# Side-chain variants of a minibinder against MsrB

The target was bacterial peptide methionine sulfoxide reductase MsrB, an enzyme that repairs oxidized methionine. The binding site consisted mostly of loops, with a smaller patch on strands.

Target sequence: MDREKLKEKLSNDEFDITQNKGTEAPFSGKYLDNKEIGLYRCVCCNAELFSSKHKYDSGSGWPSFYDVISHDNLSLINDTSHGMMRTEVTCANCGSHLGHVFNDGPRPTNLRYCINSLSLKFENESI

Starting minibinder, 93 residues: MSREERHEILLKELAVKLRRWSDEHGVKSPKLRRRIIRFGKNIAEQFLKEGLTPDEAREKLGIWIKKAFGKYLSKESREVLLDILHEAYKALV

Predicted structure:
Amino acid sequence: MDREKLKEKLSNDEFDITQNKGTEAPFSGKYLDNKEIGLYRCVCCNAELFSSKHKYDSGSGWPSFYDVISHDNLSLINDTSHGMMRTEVTCANCGSHLGHVFNDGPRPTNLRYCINSLSLKFENESI
Amino acid sequence: MSREERHEILLKELAVKLRRWSDEHGVKSPKLRRRIIRFGKNIAEQFLKEGLTPDEAREKLGIWIKKAFGKYLSKESREVLLDILHEAYKALV
């Protein structure tokens, strides 16, 4: 989906986060406190990215996941911007910015996928 | 003293100021108090790494405080919080 079609589909904030690598304000995201069972899809292309079963409260102010649905659905990019080493997480299908991954997460993975709510669309699990 | 040690001291001082501010502004919820302290520490570190000037940081902080805490805090309380975080950021740069 090209940039102009995304502008029509997405809110300004969603577009800034996913296309311009923005960061939502911590503690402001609609999925931060979401405890419903289901799937978190890419807001841009609907790819399955994260499951509620991997979601946990990290205290960071952003939705946090210790694992992913499929590693094939995400791309990791080293981000040395502003003199710090971070690993950017993008959607492998459409390239949209999602957030970052850190090594300070809980067992079993020790990973923390720190993801913007604005990059995600939550879908309740069907019975 | 290393830069990292100075920043650690300044961030500990910020946490003390935010606890005092919470008491003075009637913020009694332990969860909200923790979130405000975590907000201040994380944002100061992030903005420092992004290289924001104090003026740029103050503008962004004002927007983010309202988005994160606007439904819990009066305008007056948010403005005092903004002043505290702005001064802490100036000390960190």
């Amino acid at each position: 989906m090209d940039r102009e079609k995304l502008k029509e589909k997405l809110s300004n904030d969603e577009f800034d986060i996913t296309q311009n690598k923005g960061t939502e304000a911590p503690f402001s995201g609609k999925y931060l406190d979401n405890k419903e069972i289901g799937l978190y899809r890419c807001v841009c292309c609907n790819a399955e990215l994260f499951s509620s079963k991997h979601k946990y409260d990290s205290g960071s102010g952003w939705p946090s996941f210790y694992d992913v649905i499929s590693h094939d659905n995400l791309s990791l990019i080293n981000d040395t911007s502003h003199g710090m080493m971070r690993t950017e997480v993008t959607c492998a299908n459409c390239g949209s910015h999602l957030g970052h991954v850190f090594n300070d997460g809980p067992r079993p993975t020790n990973l923390r996928y720190c993801i913007n709510s604005l990059s995600l669309k939550f879908e309740n699990e069907s019975i | 003293m290393s830069r990292e040690e100075r920043h650690e001291i300044l961030l500990k001082e910020l946490a003390v100021k935010l606890r005092r501010w919470s008491d003075e502004h009637g913020v009694k919820s332990p969860k909200l108090r923790r979130r405000i302290i975590r907000f201040g520490k994380n944002i100061a570190e992030q903005f420092l790494k992004e290289g924001l000037t104090p003026d740029e940081a103050r503008e962004k902080l004002g927007i983010w405080i309202k988005k994160a805490f606007g439904k819990y805090l009066s305008k007056e309380s948010r403005e005092v919080l903004l002043d505290i975080l702005h001064e802490a950021y100036k000390a960190l740069v």

Initially, binder residues Arg35, Arg38, Phe39 and Ile43 in helix 2, with Trp64 and Ala68 in helix 3, gathered around the target loop bearing Pro26 and Phe27. Each round mutated the best design so far, called the reference, and was judged against it. All structures and effects on binding were computed predictions, presumably reasonable but never measured.

1. The predicted effect of Ala68Ile, in helix 3, on binding was strongly detrimental. Alanine had rested against target Phe27, and the variant could not be placed reliably on the target. A larger, branched side chain probably did not fit there. The starting design remained the reference.

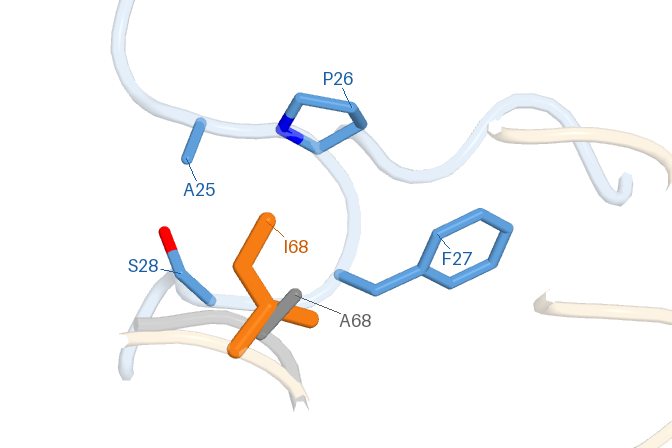
Ala68Ile laid onto the reference pose near target Pro26 and Phe27, with the old side chain gray, the new one orange and target residues blue. Throughout, dashed lines are the polar contacts of just the one model drawn; only those that persist from model to model count as bonds in the text.

2. Arg38Tyr and Lys49Phe, both in helix 2, were predicted to be highly favorable. Tyr38 kept arginine's contact with target Phe27 but lost its hold on Gly59. Whereas lysine had met only target Met84, Phe49 lay against target Asp79, Ser81, Met84 and Arg86, with backbone hydrogen bonds to Ser81 and His82. Binder Asn42 and Gln46 also gained contacts with target Trp62 and Thr23, respectively. The broad ring plausibly suited the strand surface, although this round did not separate the mutations. Both were carried forward.

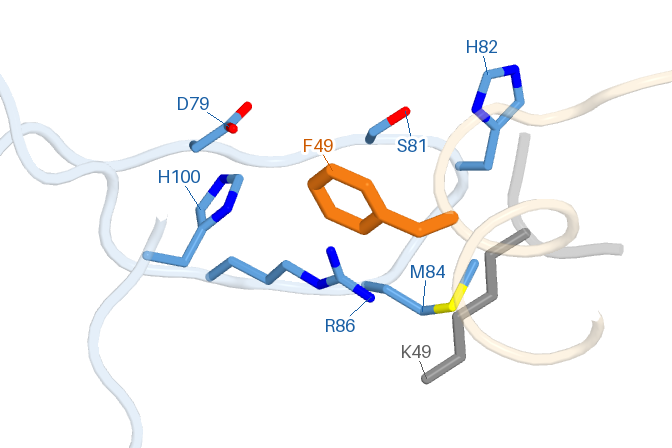
Lys49Phe with target Asp79, Ser81, His82, Met84 and Arg86.

3. Gly51Thr, in a loop, and Trp64Met, in helix 3, pushed predicted binding sharply downward. Tryptophan had covered target Thr23 through Pro26, while methionine reached only Ala25. Thr51 made no lasting contact, and binder Gln46 and Phe49 lost some of theirs. Either the missing ring or a less flexible loop could have been responsible, and neither mutation was kept.

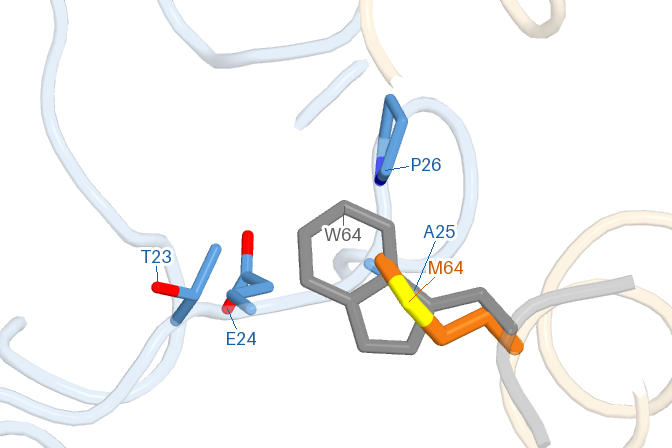
Trp64Met with target Thr23, Glu24, Ala25 and Pro26.

4. With Tyr38Arg and Gln46Glu in helix 2, the binder was expected to bind better. The restored arginine regained its hydrogen bond to the backbone of target Gly59 and also touched Ser60. Position 46 traded hydrogen bonds to target Thr23 and Arg86 for packing against Trp62 and a salt bridge with Arg86, whose positive charge complements glutamate. This double variant became the reference.

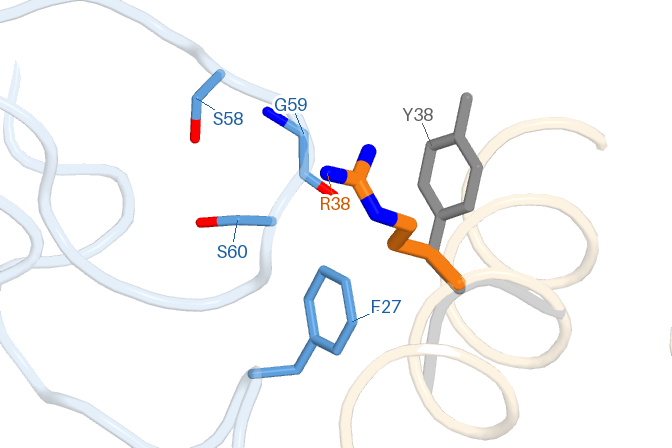
Tyr38Arg with target Phe27, Gly59 and Ser60.

5. The computed effect of Phe49Tyr with Trp64Gly was severely detrimental. No dependable binding arrangement emerged. Glycine removed the ring covering the target loop and may have destabilized helix 3, while tyrosine added a hydroxyl beside the target strands. Their shares of the loss were unknown, and the reference stood.

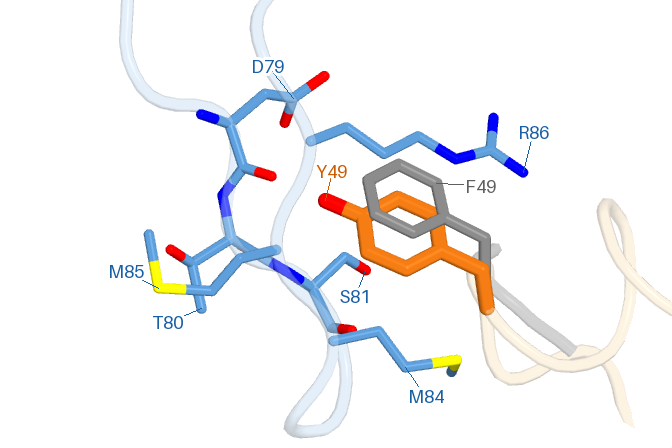
Phe49Tyr laid onto the reference pose near target Asp79, Ser81, Met84 and Arg86.

6. Phe49Arg alone was unfavorable in the prediction. The ring's broad contact shrank to packing against target Arg86, which brought two positive charges close together, and binder Arg38 stopped packing against target Gly59. Lost surface and repulsion probably both contributed. Phenylalanine was retained.

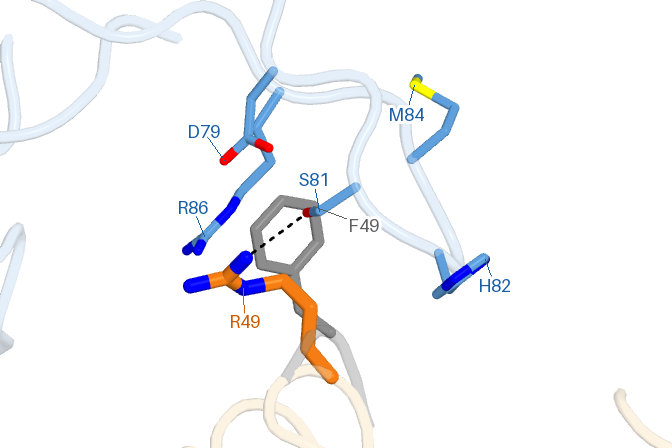
Phe49Arg with target Asp79, Ser81, Met84 and Arg86.

7. Phe49Gln pushed modelled binding downward. Glutamine touched target Met84 and hydrogen-bonded to Arg86, but no longer engaged Asp79, Ser81 or His82. Binder Arg38 and Ile43 also lost packing against target Gly59 and Pro26, respectively. A new hydrogen bond apparently could not replace the ring's fit, so the reference was unchanged.

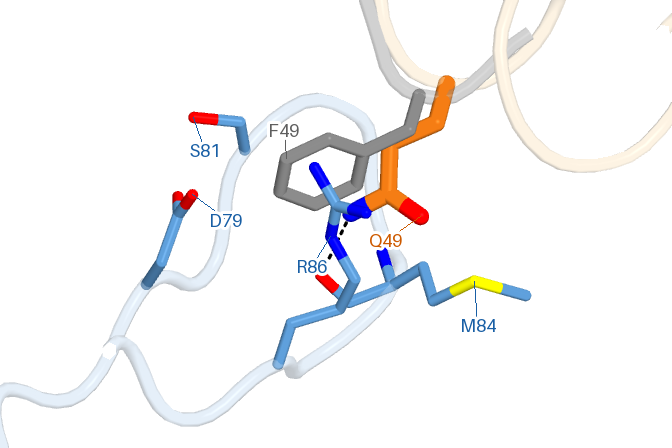
Phe49Gln with target Asp79, Ser81, Met84 and Arg86.

8. With Arg35Ala in helix 2, the binder was expected to bind far worse. Alanine still touched target Phe27, but the salt bridge to Asp33 disappeared, as did the contact between binder Arg38 and target Ser60. This single mutation suggested that the charge pair was an important anchor. Arg35 stayed.

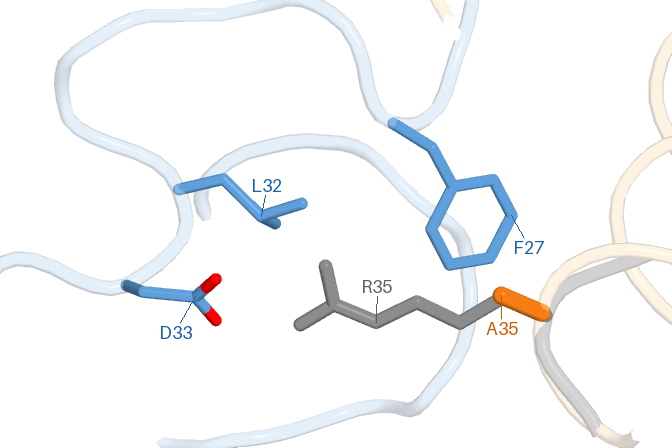
Arg35Ala with target Phe27, Leu32 and Asp33.

9. The predicted effect of Arg38Phe with Leu48Gln, both in helix 2, was strongly detrimental. Phe38 still lay against target Phe27 and Gly59, but lacked the backbone hydrogen bond and the Ser60 contact. Position 48 only grazed target His82 and Met84 in either form. These modest changes did not explain so large a loss, and the pair was discarded.

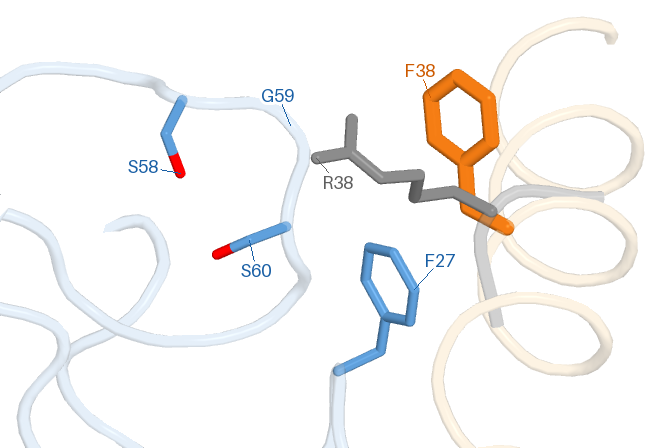
Arg38Phe with target Phe27, Gly59 and Ser60.

10. Arg38Lys with Glu46Leu was computed to be unfavorable. Lysine preserved the charge but lost the hydrogen bond to target Gly59 and the contact with Ser60. Leucine touched target Thr23 in place of Trp62 and could not form the salt bridge with Arg86. Either loss of polar pairing might have mattered, and neither mutation was adopted.

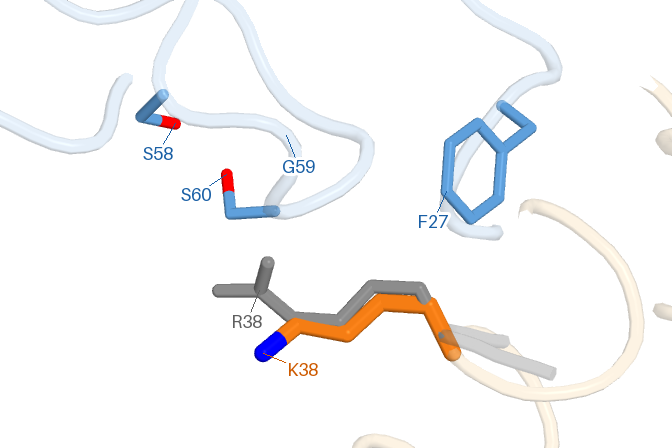
Arg38Lys with target Phe27, Gly59 and Ser60.

11. Asn42Ala, in helix 2, pushed predicted binding upward. Alanine gave up a hydrogen bond to the backbone of target Ser60, kept contact with Trp62 and added Pro26. Binder Arg38 also lost touch with target Ser60. A small nonpolar group seemed to suit the space between the two target rings better than an amide did. The variant became the reference.

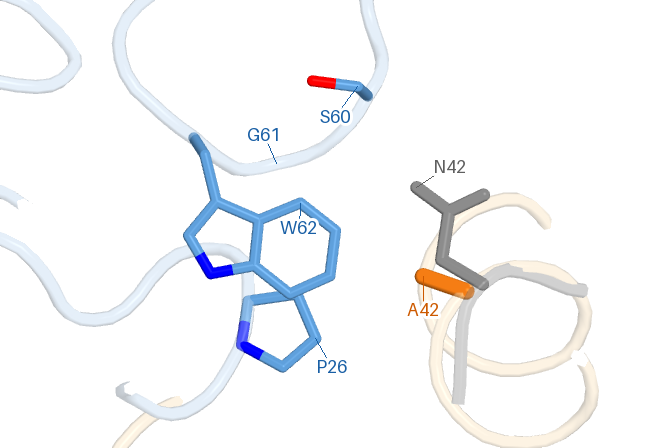
Asn42Ala with target Pro26, Ser60 and Trp62.

12. With Ala42Leu in helix 2 and Lys67Glu in helix 3, the binder was expected to bind much worse. Leucine additionally reached target Phe27 while binder Ala68 lost that contact, suggesting crowding. At position 67, a salt bridge with target Asp13 gave way to neighboring negative charges. Crowding and repulsion could not be told apart, and both mutations were dropped.

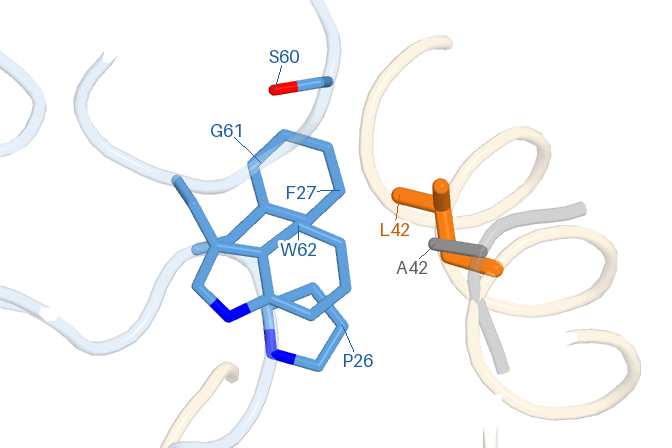
Ala42Leu with target Pro26, Phe27 and Trp62.

13. The modelled effect of Lys31Arg, in helix 2, was essentially neutral. Lysine had only brushed target Asp33, whereas arginine formed a salt bridge with it. The bridge perhaps added little because binder Arg35 already paired with that carboxylate. The reference kept lysine.

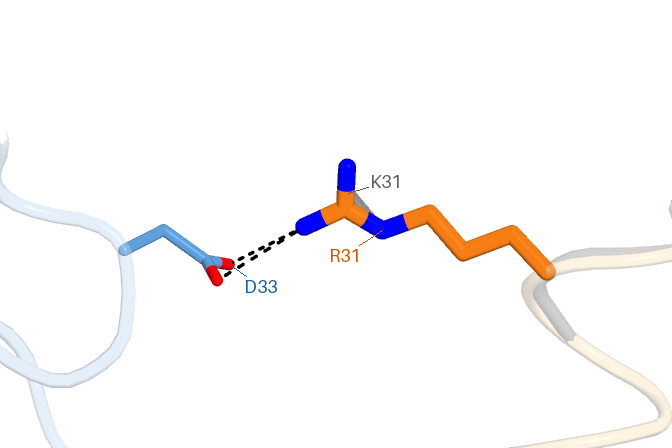
Lys31Arg with target Asp33.

14. Ile43Pro with Phe49Leu, both in helix 2, was predicted to be very unfavorable. The variant had no well-defined position on the target. Ile43 had rested on target Pro26, and proline, which lacks a backbone amide hydrogen, may have distorted the helix. Leucine also offered the target strands less surface than phenylalanine. Neither was kept.

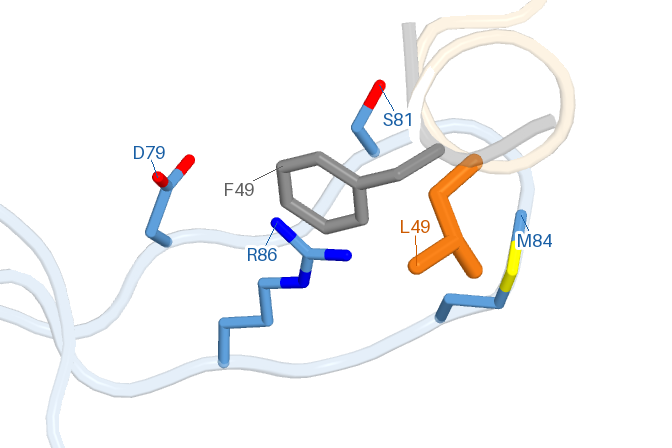
Phe49Leu laid onto the reference pose near target Asp79, Ser81, Met84 and Arg86.

15. Phe39Tyr and Glu46Tyr, in helix 2, drove computed binding steeply downward. The placement of the binder became uncertain, so only the old contacts offered clues. A hydroxyl at position 39 might have fitted poorly against target Pro26 and Phe27, and Tyr46 lacked the charge that had paired with target Arg86. The reference stood.

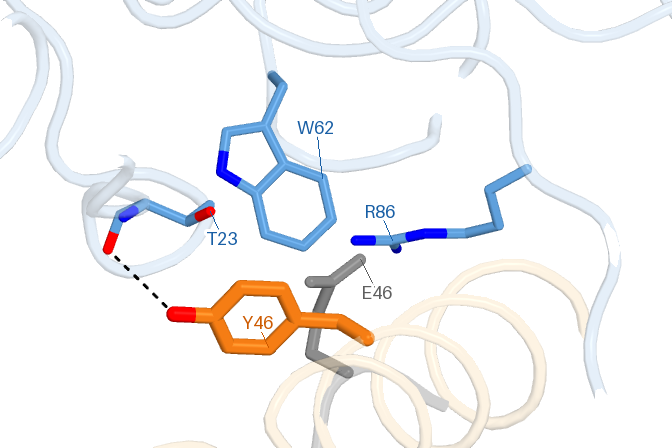
Glu46Tyr with target Thr23, Trp62 and Arg86.

16. With Arg38Asp, the binder was expected to bind about equally well. Aspartate kept the contact with target Phe27 and lost that with Gly59. Tolerance of a charge reversal suggested that arginine was dispensable in this reference, and cautioned against attributing the earlier paired results to position 38 alone. The reference retained Arg38.

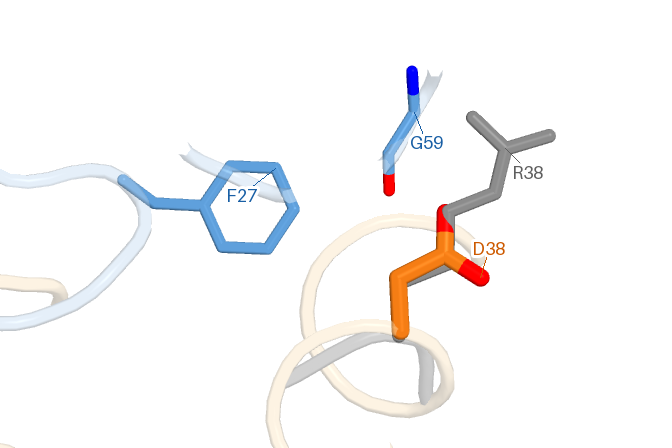
Arg38Asp with target Phe27 and Gly59.

17. The predicted effect of Arg35Phe with Gly51Thr was strongly detrimental. Phe35 touched target Phe27 but could not pair with Asp33, while Thr51, like glycine, only skimmed target His82. The binder shifted, and its Arg38, Phe39 and Phe49 lost contact with target Gly59, Phe27 and Asp79, respectively. The result agreed with a need for the salt bridge, though Gly51Thr may have contributed. Both mutations were set aside.

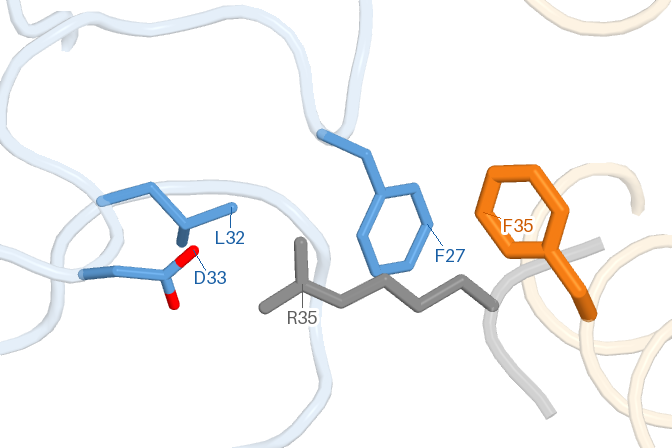
Arg35Phe with target Phe27, Leu32 and Asp33.

18. Phe49Lys with Trp64Arg was computed to be highly unfavorable. No credible complex was obtained. Flexible, positive side chains had replaced the rings that covered the target's strand patch and its Thr23 to Pro26 loop, probably weakening packing in both places. The reference was unchanged.

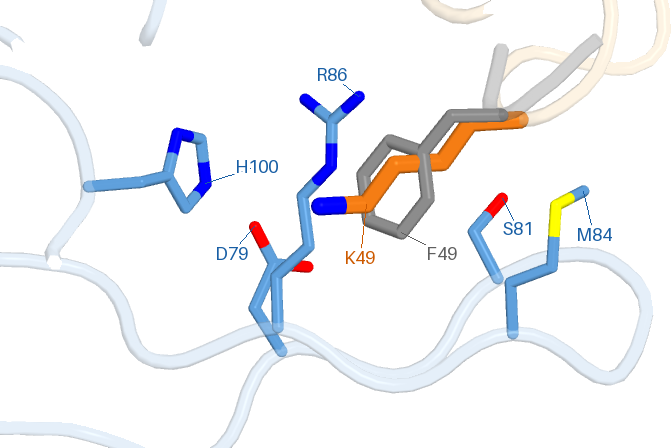
Phe49Lys laid onto the reference pose near target Asp79, Ser81, Met84 and Arg86.

The best design was the reference from round 11, which differed from the start by Asn42Ala, Gln46Glu and Lys49Phe. It was predicted to bind far better than the start, and its interface was modelled with confidence.

Final sequence: MSREERHEILLKELAVKLRRWSDEHGVKSPKLRRRIIRFGKAIAEEFLFEGLTPDEAREKLGIWIKKAFGKYLSKESREVLLDILHEAYKALV

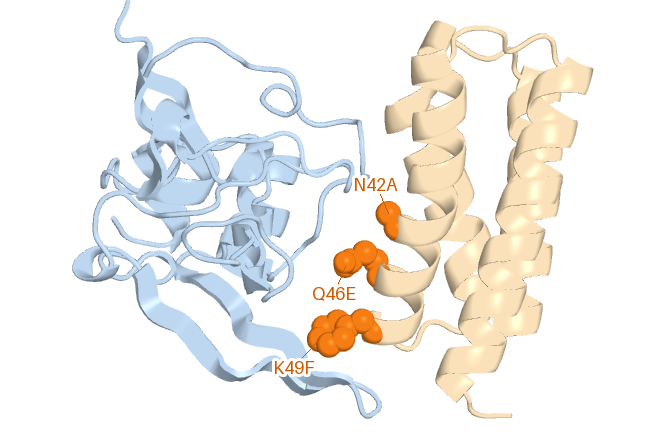
The final complex, with the target pale blue, the binder pale orange and side chains that differ from the start as orange spheres.

Overall, the predictions favored nonpolar packing supported by complementary charges. Binder Phe39, Ile43, Trp64 and Ala68 surrounded the target loop containing Pro26 and Phe27, and a small Ala42 fitted against target Pro26 and Trp62. On the target strands, binder Phe49 did better than arginine or glutamine. Binder Arg35, Glu46 and Lys67 paired with target Asp33, Arg86 and Asp13, respectively. Of these charges, Arg35 had the clearest support, since positions 46 and 67, like 39, 43 and 64, were changed only alongside another mutation. Positions 31 and 38 tolerated the single mutations tried.

The predictions disfavored a bulky isoleucine at position 68 and removal of the positive side chain at 35 or the ring at 49. Paired mutations also argued, less conclusively, against replacing Trp64, enlarging Ala42, removing the charge at 46, reversing it at 67, or introducing proline into helix 2.